A minibinder against a DUF4258 domain

A tyrosine stands on one helix of the target, a DUF4258 domain-containing protein from the Patescibacteria group, in line with two phenylalanines and beside a set of strands. A 79-residue helical minibinder was set against this surface. Every complex described here was a computed model and every binding outcome a prediction, with nothing measured.

The target sequence was MAKFIQSANLFEVRSVLGKNIRTTKRYWEFIVKFKHAELENKLPEVLKTIQKAQFVYQDTEHKEIFLYYYKINKHWICAVCRHLSQDGFLVTAYLTAKSKRRGIKVWPKKK

The starting binder was DEEKKIKEAVEIYKSLVKEGNREQAFLVLYFLGKIYEKLGGKEEELEEVYKERRRRYGTSPAAAALSSLAKVLDKYDNQ

Computed backbone of the complex, before any changes:
Amino acid sequence: MAKFIQSANLFEVRSVLGKNIRTTKRYWEFIVKFKHAELENKLPEVLKTIQKAQFVYQDTEHKEIFLYYYKINKHWICAVCRHLSQDGFLVTAYLTAKSKRRGIKVWPKKK
Amino acid sequence: DEEKKIKEAVEIYKSLVKEGNREQAFLVLYFLGKIYEKLGGKEEELEEVYKERRRRYGTSPAAAALSSLAKVLDKYDNQ
């Protein structure tokens, strides 16, 4: 039975890989305040990156870790997510000048 | 002001625990430990972080998976 007392400001999106990826306002505050201030006010763009990624890579050392990339204007956004059995969650995100090729490309699918 | 930043991170940690957000709360707690280690002279606070980490997350294989998650954060944190 799912708990019906919602945590404040839950955000969940379905990724290009079909995985539901979640985060919350409180964890997003942590990322912006302590890790990546350049992402202030860019949570919509990070969520879009997960939903509409142009590339996704799977980390070879940590096979449950997926890096979602989307280019917005002059920057790439990378959203680093951990996939679980039924859902996943945002681990971190950042702006980058180019898509870094870490791991094995899993999106788009090869012909 | 480091003291204000630490208080904010502690409040975020407490909120994430209340949300049932186990893995993301661990990442914030891990971050707090690193801050206290860097500052020095925060032995009591650092000891409380280690006690909280062991109490809430244990020393089992699950703790090893969370340690792996912390390494992922460190790997990608230096954008």

The binder's first two helices covered the target's R26, Y27, F30 and F34, while its fourth lay across the strands and reached the acidic loop residues D59 and E61. This design was the initial reference. Each candidate carried substitutions in the binder and replaced the reference only if predicted to improve on it.

After K5R/Q24E, the binder was predicted to bind more tightly, and it became the reference. In helix 1, R5 still lay against the target's F34 and added a hydrogen bond to the backbone of K33. In helix 2, E24 stayed on the target's Y27 but traded contacts with F89 and the L90 backbone for a salt bridge to R22. Either new interaction could have helped.

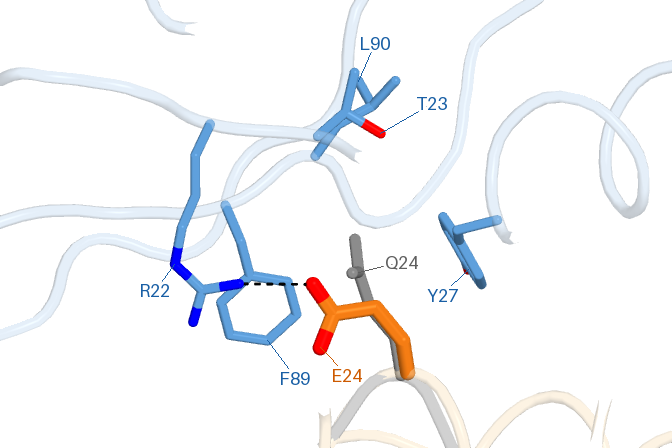
Q24E near the target's R22, Y27, F89 and L90, with the old side chain gray, the new one orange and target residues blue. In every panel, a dashed line is a polar contact in that particular model; the text goes by what most predictions agree on, which may be fewer bonds.

The predicted effect of N21R/K71R on binding was neutral, and the reference stood. The binder's loop residue 21, which had grazed the target's R22 and T24, now rested on T24 but brought a positive charge near R22, perhaps offsetting any gain. In helix 4, residue 71 lost only a faint contact with the target's H62.

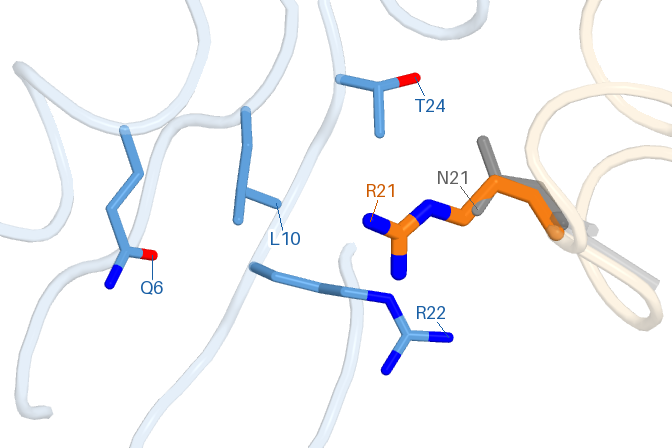
N21R beside the target's R22 and T24.

Following K18H/E24K, the modelled complex was far less stable, and the candidate was dropped. Binder position 18 made no lasting contact in either form. K24 lay against the target's Y27 and F89, but the salt bridge to R22 was gone. Reversing the charge beside an arginine was the likelier cause.

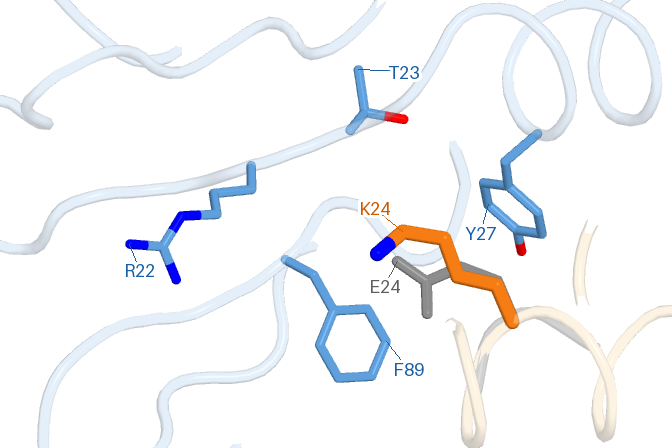
E24K among the target's R22, Y27 and F89.

The candidate F31I/K75L/Y76N was predicted to be a looser binder than the reference and was set aside. In helix 2, I31 kept the target's F30 but let go of F34 and K35. In helix 4, L75 gave up salt bridges to the target's D59 and E61, while N76 touched Y94 in place of the tyrosine's hydrogen bond to D59 and packing on L67 and V80. No single loss could be blamed.

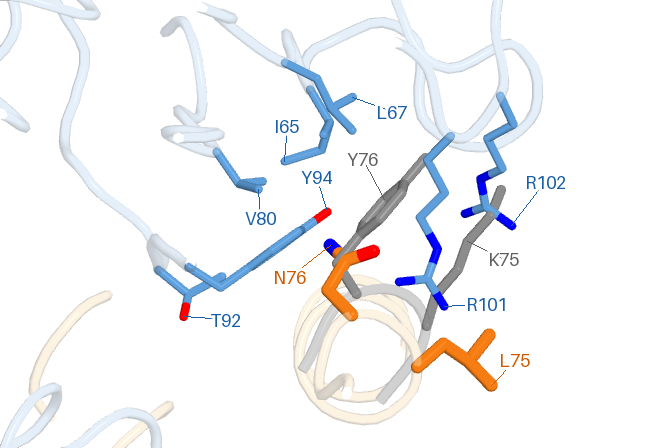
Y76N and K75L with the target's L67, V80, Y94 and R102.

After E11Q/F31Y, the binder was expected to bind as before, so neither substitution was kept. Residue 11 in helix 1 retained a hydrogen bond to the target's R26 that involved backbone. Y31 stayed on the target's F30 and F34, exchanging contact with K35 for a hydrogen bond to the F34 backbone, apparently an even trade.

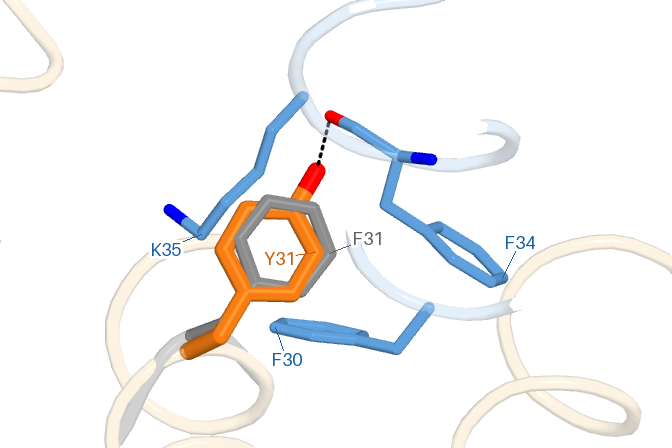
F31Y against the target's F30, F34 and K35.

The effect of F31T/L39M on predicted binding was favorable, and this candidate became the reference. The small, polar T31 left the target's F34, remained against F30 and K35, and hydrogen-bonded to K35. M39, also in helix 2, had no stable contact, like the leucine before it. The binder's E24 meanwhile gained hydrogen bonds to the target's T24, so a small shift in seating may have contributed.

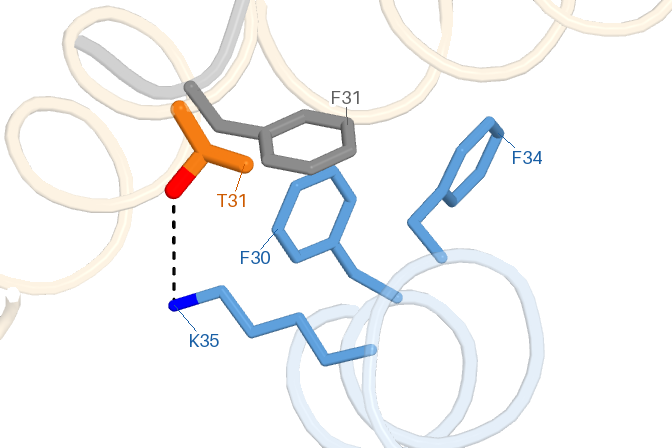
F31T beside the target's F30, F34 and K35.

Following I12D/A65D/Y76M, the complex was predicted to be much less stable, and the reference was retained. In helix 1, D12 formed salt bridges with the target's R26 and K33 but lost the isoleucine's packing on F30. In helix 4, D65 only brushed the target's R82, where there had been a backbone hydrogen bond, and M76 kept L67 and V80 but no longer bonded to D59. The new ion pairs apparently could not repay these losses.

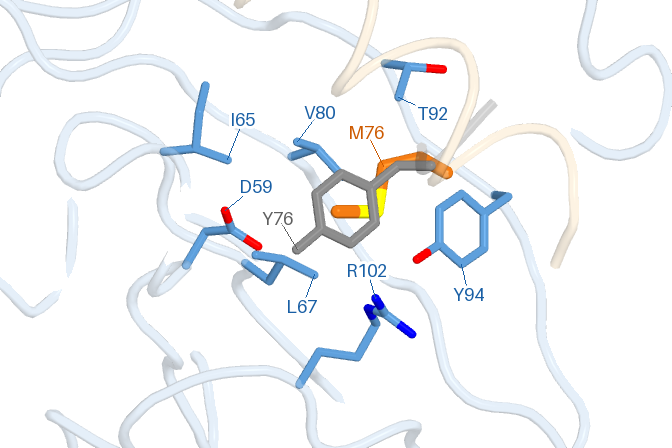
Y76M among the target's D59, L67, V80 and T92.

With E24K/Y76R, the candidate was predicted to be a far weaker binder than the reference and was discarded. No reliable placement on the target emerged, so new contacts could not be read. E24 had bonded to the target's T24, and Y76 had lain on L67, V80 and R102. Putting positive charges near the target's R22 and R102 may have disturbed both ends of the interface.

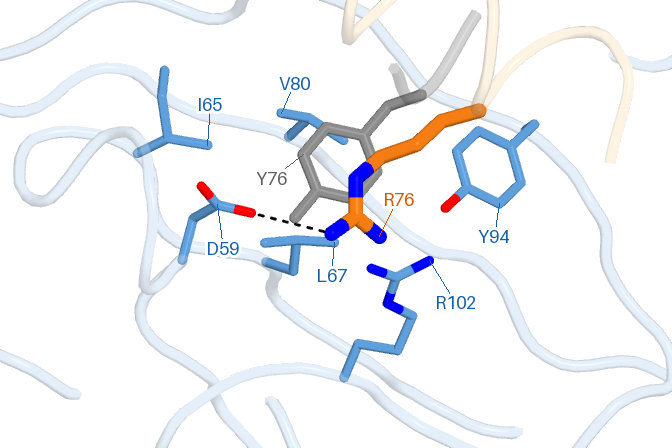
Y76R with the target's D59, L67, V80 and R102.

After E19S/K75I, predicted binding was essentially unchanged, as was the reference. At the end of helix 1, residue 19 lost a marginal contact with the target's R26. I75 surrendered the salt bridges to the target's D59 and E61, but leaned on R102 and made a backbone hydrogen bond with R101. Those salt bridges therefore seemed replaceable.

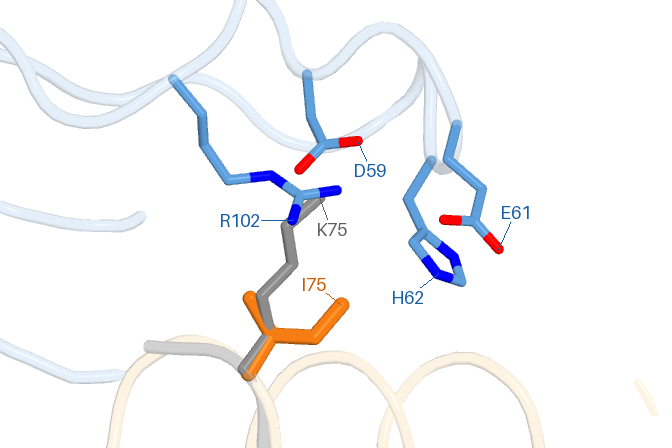
K75I near the target's D59, E61 and R102.

The computed effect of E19A/K75P on binding was strongly detrimental, and the pair was not kept. A19, like the serine, had no settled contact. P75 lost the same salt bridges as isoleucine and scarcely reached the target's R102. Proline lacks the amide hydrogen needed within a helix, so distortion of helix 4 was a plausible cause. The binder's S15 and L16 also lost interactions with the distant target residue R26.

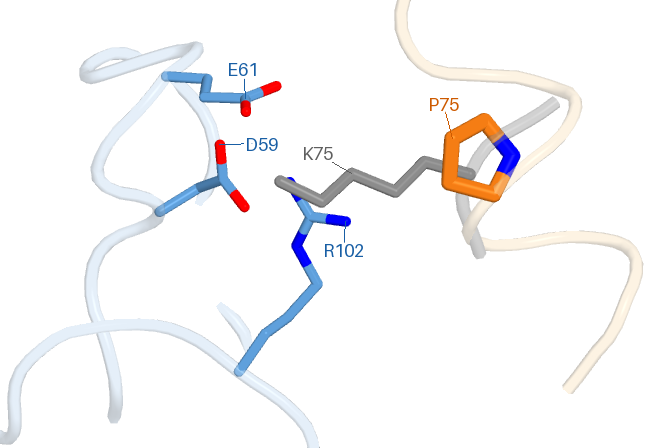
P75 replacing K75 near the target's D59, E61 and R102.

Following N21E/E24Y/L73M, the modelled complex was more stable, and the candidate became the reference. E21, previously an asparagine hardly in contact, formed a salt bridge to the target's R22 and rested on T24. Y24 packed among the target's T23, T24, Y27, F89 and L90, with hydrogen bonds to T23 and the backbones of R22 and L90. In helix 4, residue 73 moved from the target's V91 to K35. A ring that fills space while its hydroxyl meets polar groups seemed well suited to this junction of helix and strands, though the three substitutions shared the credit.

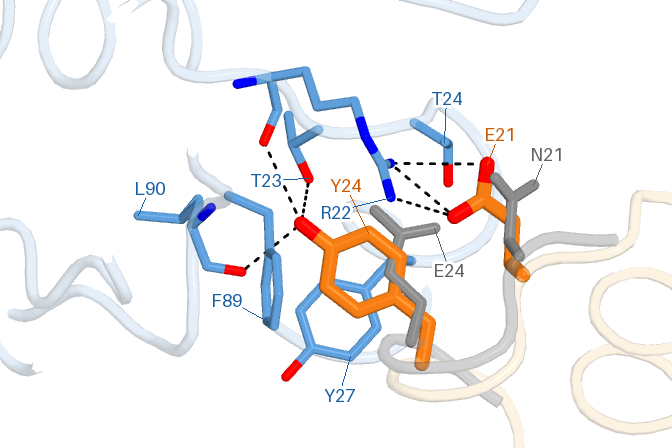
E24Y and N21E with the target's R22, T23, T24, Y27, F89 and L90.

The candidate L16S/V72Y/D77S was expected to bind far more loosely than the reference and was dropped. In helix 1, S16 lost the leucine's packing on the target's R26. In helix 4, Y72 kept the target's H62 and I65 and added D59 and V80, while the binder's neighboring K75 and Y76 lost contacts with those same two residues, suggesting crowding. S77 all but abandoned the aspartate's salt bridge to the target's K35 and lost its hydrogen bonds to H36 and T92.

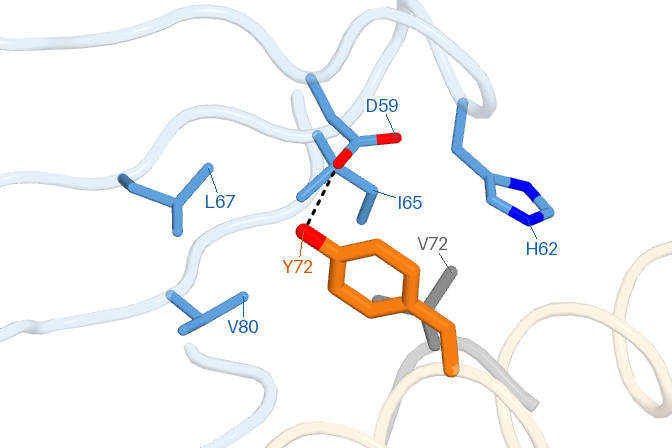
V72Y among the target's D59, H62, I65 and V80.

After E21D/Y24N, the binder was predicted to bind more loosely, so the reference stayed. The shorter D21 no longer paired with the target's R22, and N24 retained only Y27 from the tyrosine's many partners. Reach and bulk appeared to matter here, since charge and polarity had been preserved.

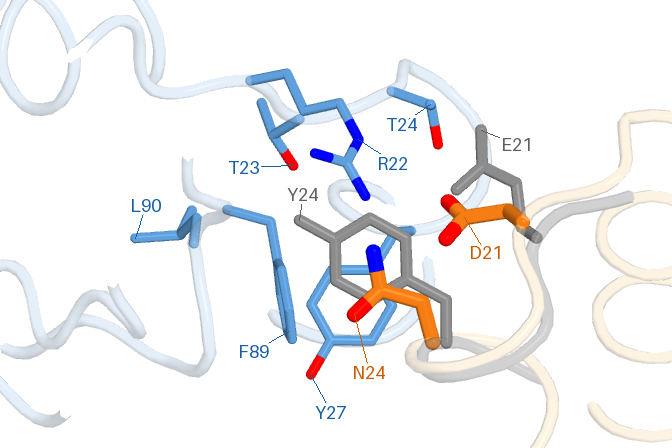
Y24N and E21D with the target's R22, T23, T24, Y27, F89 and L90.

The predicted effect of R5N/I12L on binding was detrimental, and neither was adopted. N5 kept the target's F34 and also touched K33. L12 held the target's R26 and F30 but lost E29, while the binder's S15 and L16 ceased to pack on R26. Helix 1 may have sat less snugly, although either substitution could have been responsible.

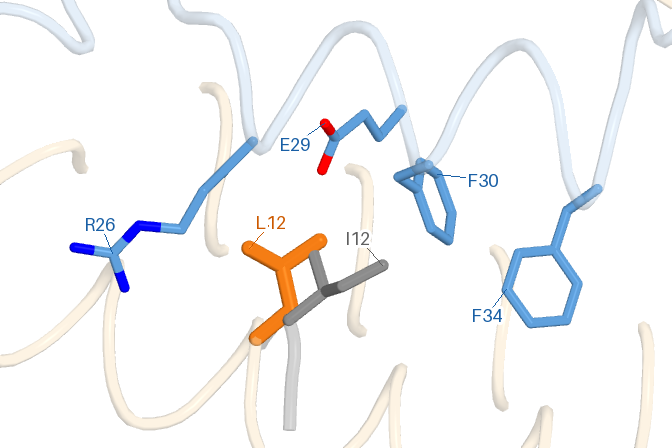
I12L against the target's R26, E29 and F30.

Following V28W/S68Y, predicted stability of the complex fell sharply, and the candidate was set aside. In helix 2, W28 met only the target's F30, as valine had. In helix 4, Y68 kept the hydrogen bond to the target's H62, packed on it and bonded to the E61 backbone. These contacts did not explain the decline, though losses at the binder's E8, I12 and Y24 suggested that the added bulk displaced it.

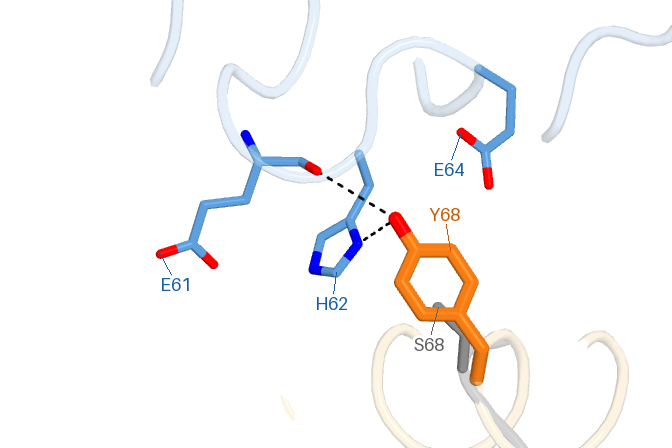
S68Y beside the target's E61, H62 and E64.

With Y24L/T31F, the candidate was computed to be a looser binder than the reference, which was retained. L24 touched the target's Y27 and F89 but made none of the tyrosine's hydrogen bonds. F31 regained the target's F34 and K35, while the binder's E8 and I35 lost F34. Nonpolar packing alone seemed insufficient at position 24, although the restored phenylalanine may also have cost something.

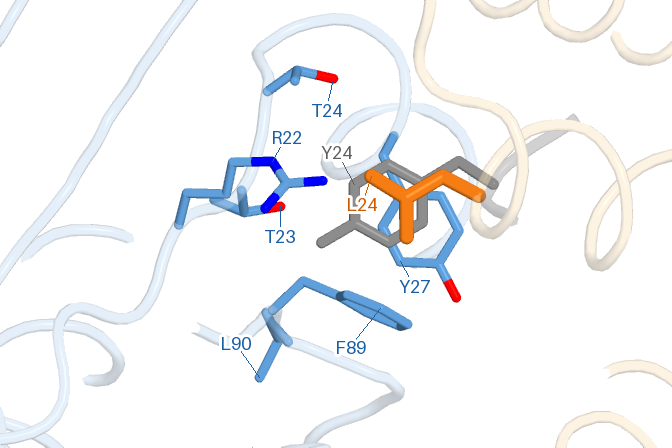
Y24L among the target's R22, T23, Y27, F89 and L90.

After E8A/Y76W, the binder was expected to bind about as well as before, and the reference stood. In helix 1, A8 touched the target's F34 just as glutamate had. W76 preserved the hydrogen bond to the target's D59 and the packing on L67 and V80, and also reached R102. Like tyrosine, tryptophan combines a ring with a hydrogen-bond donor, which probably explained the tolerance.

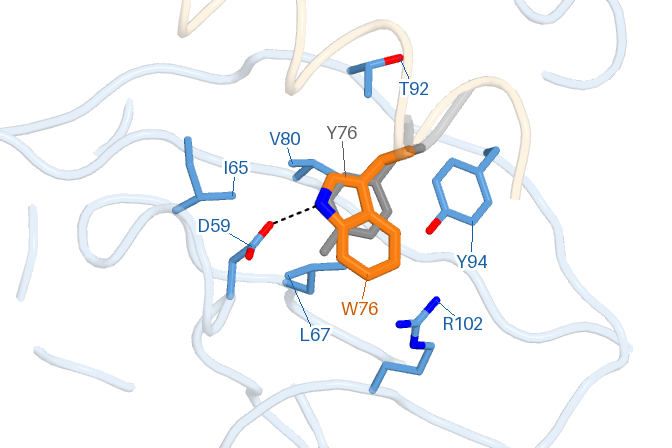
Y76W with the target's D59, L67, V80 and R102.

The effect of E23D/D77T on modelled binding was neutral, and neither was carried forward. In helix 2, D23 remained against the target's F89. T77 lost the aspartate's bonds to the target's K35, H36 and T92, but the binder's D74 took up a salt bridge to K35, possibly compensating.

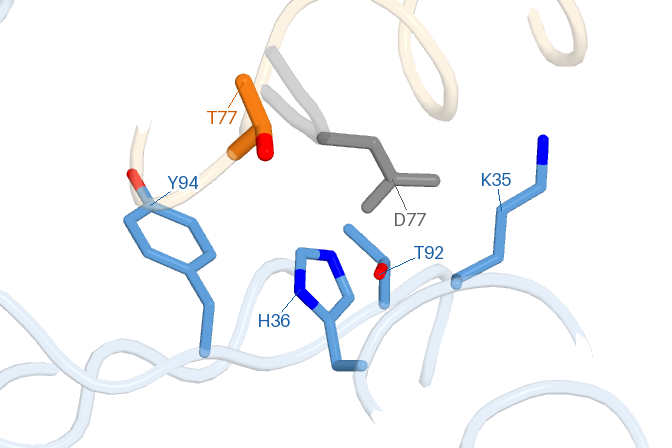
D77T near the target's K35, H36, T92 and Y94.

The best design was thus the reference established by N21E/E24Y/L73M. It differed from the start by K5R/N21E/Q24Y/F31T/L39M/L73M and was predicted to bind far better, with a confidently modelled interface.

Its sequence was DEEKRIKEAVEIYKSLVKEGEREYAFLVLYTLGKIYEKMGGKEEELEEVYKERRRRYGTSPAAAALSSLAKVMDKYDNQ

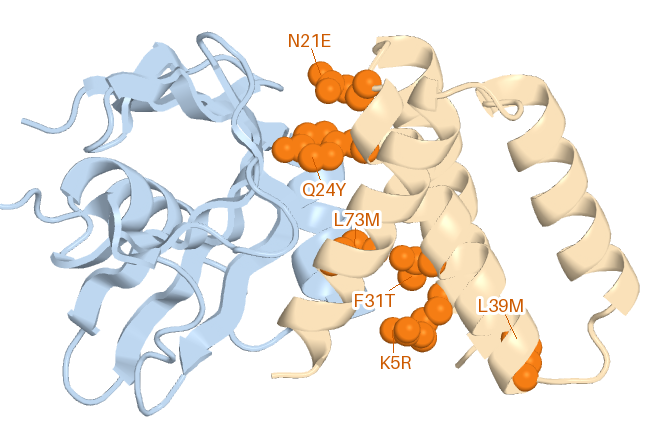
The whole final complex, with the target pale blue, the binder pale orange and side chains that differ from the start as orange spheres.

The predictions favored a binder with tyrosine at 24, packed between the target's Y27 and strands and bonded to their backbone, and glutamate at 21 to reach the target's R22. They favored keeping the binder's R5, I12 and L16 along the target's F34, F30 and R26, with a small threonine at 31. In helix 4 they favored tyrosine or tryptophan at 76, covering the target's L67 and V80 while bonding to D59, and an acid within reach of the target's K35. The binder's K75 and D77 appeared replaceable when other contacts formed. Since substitutions always came in groups, these preferences were inferences, as were the features to avoid: lysine at 24, shorter side chains at 21 and 24, charge at 12 or 76, proline within helix 4, and large rings at 28, 68 or 72.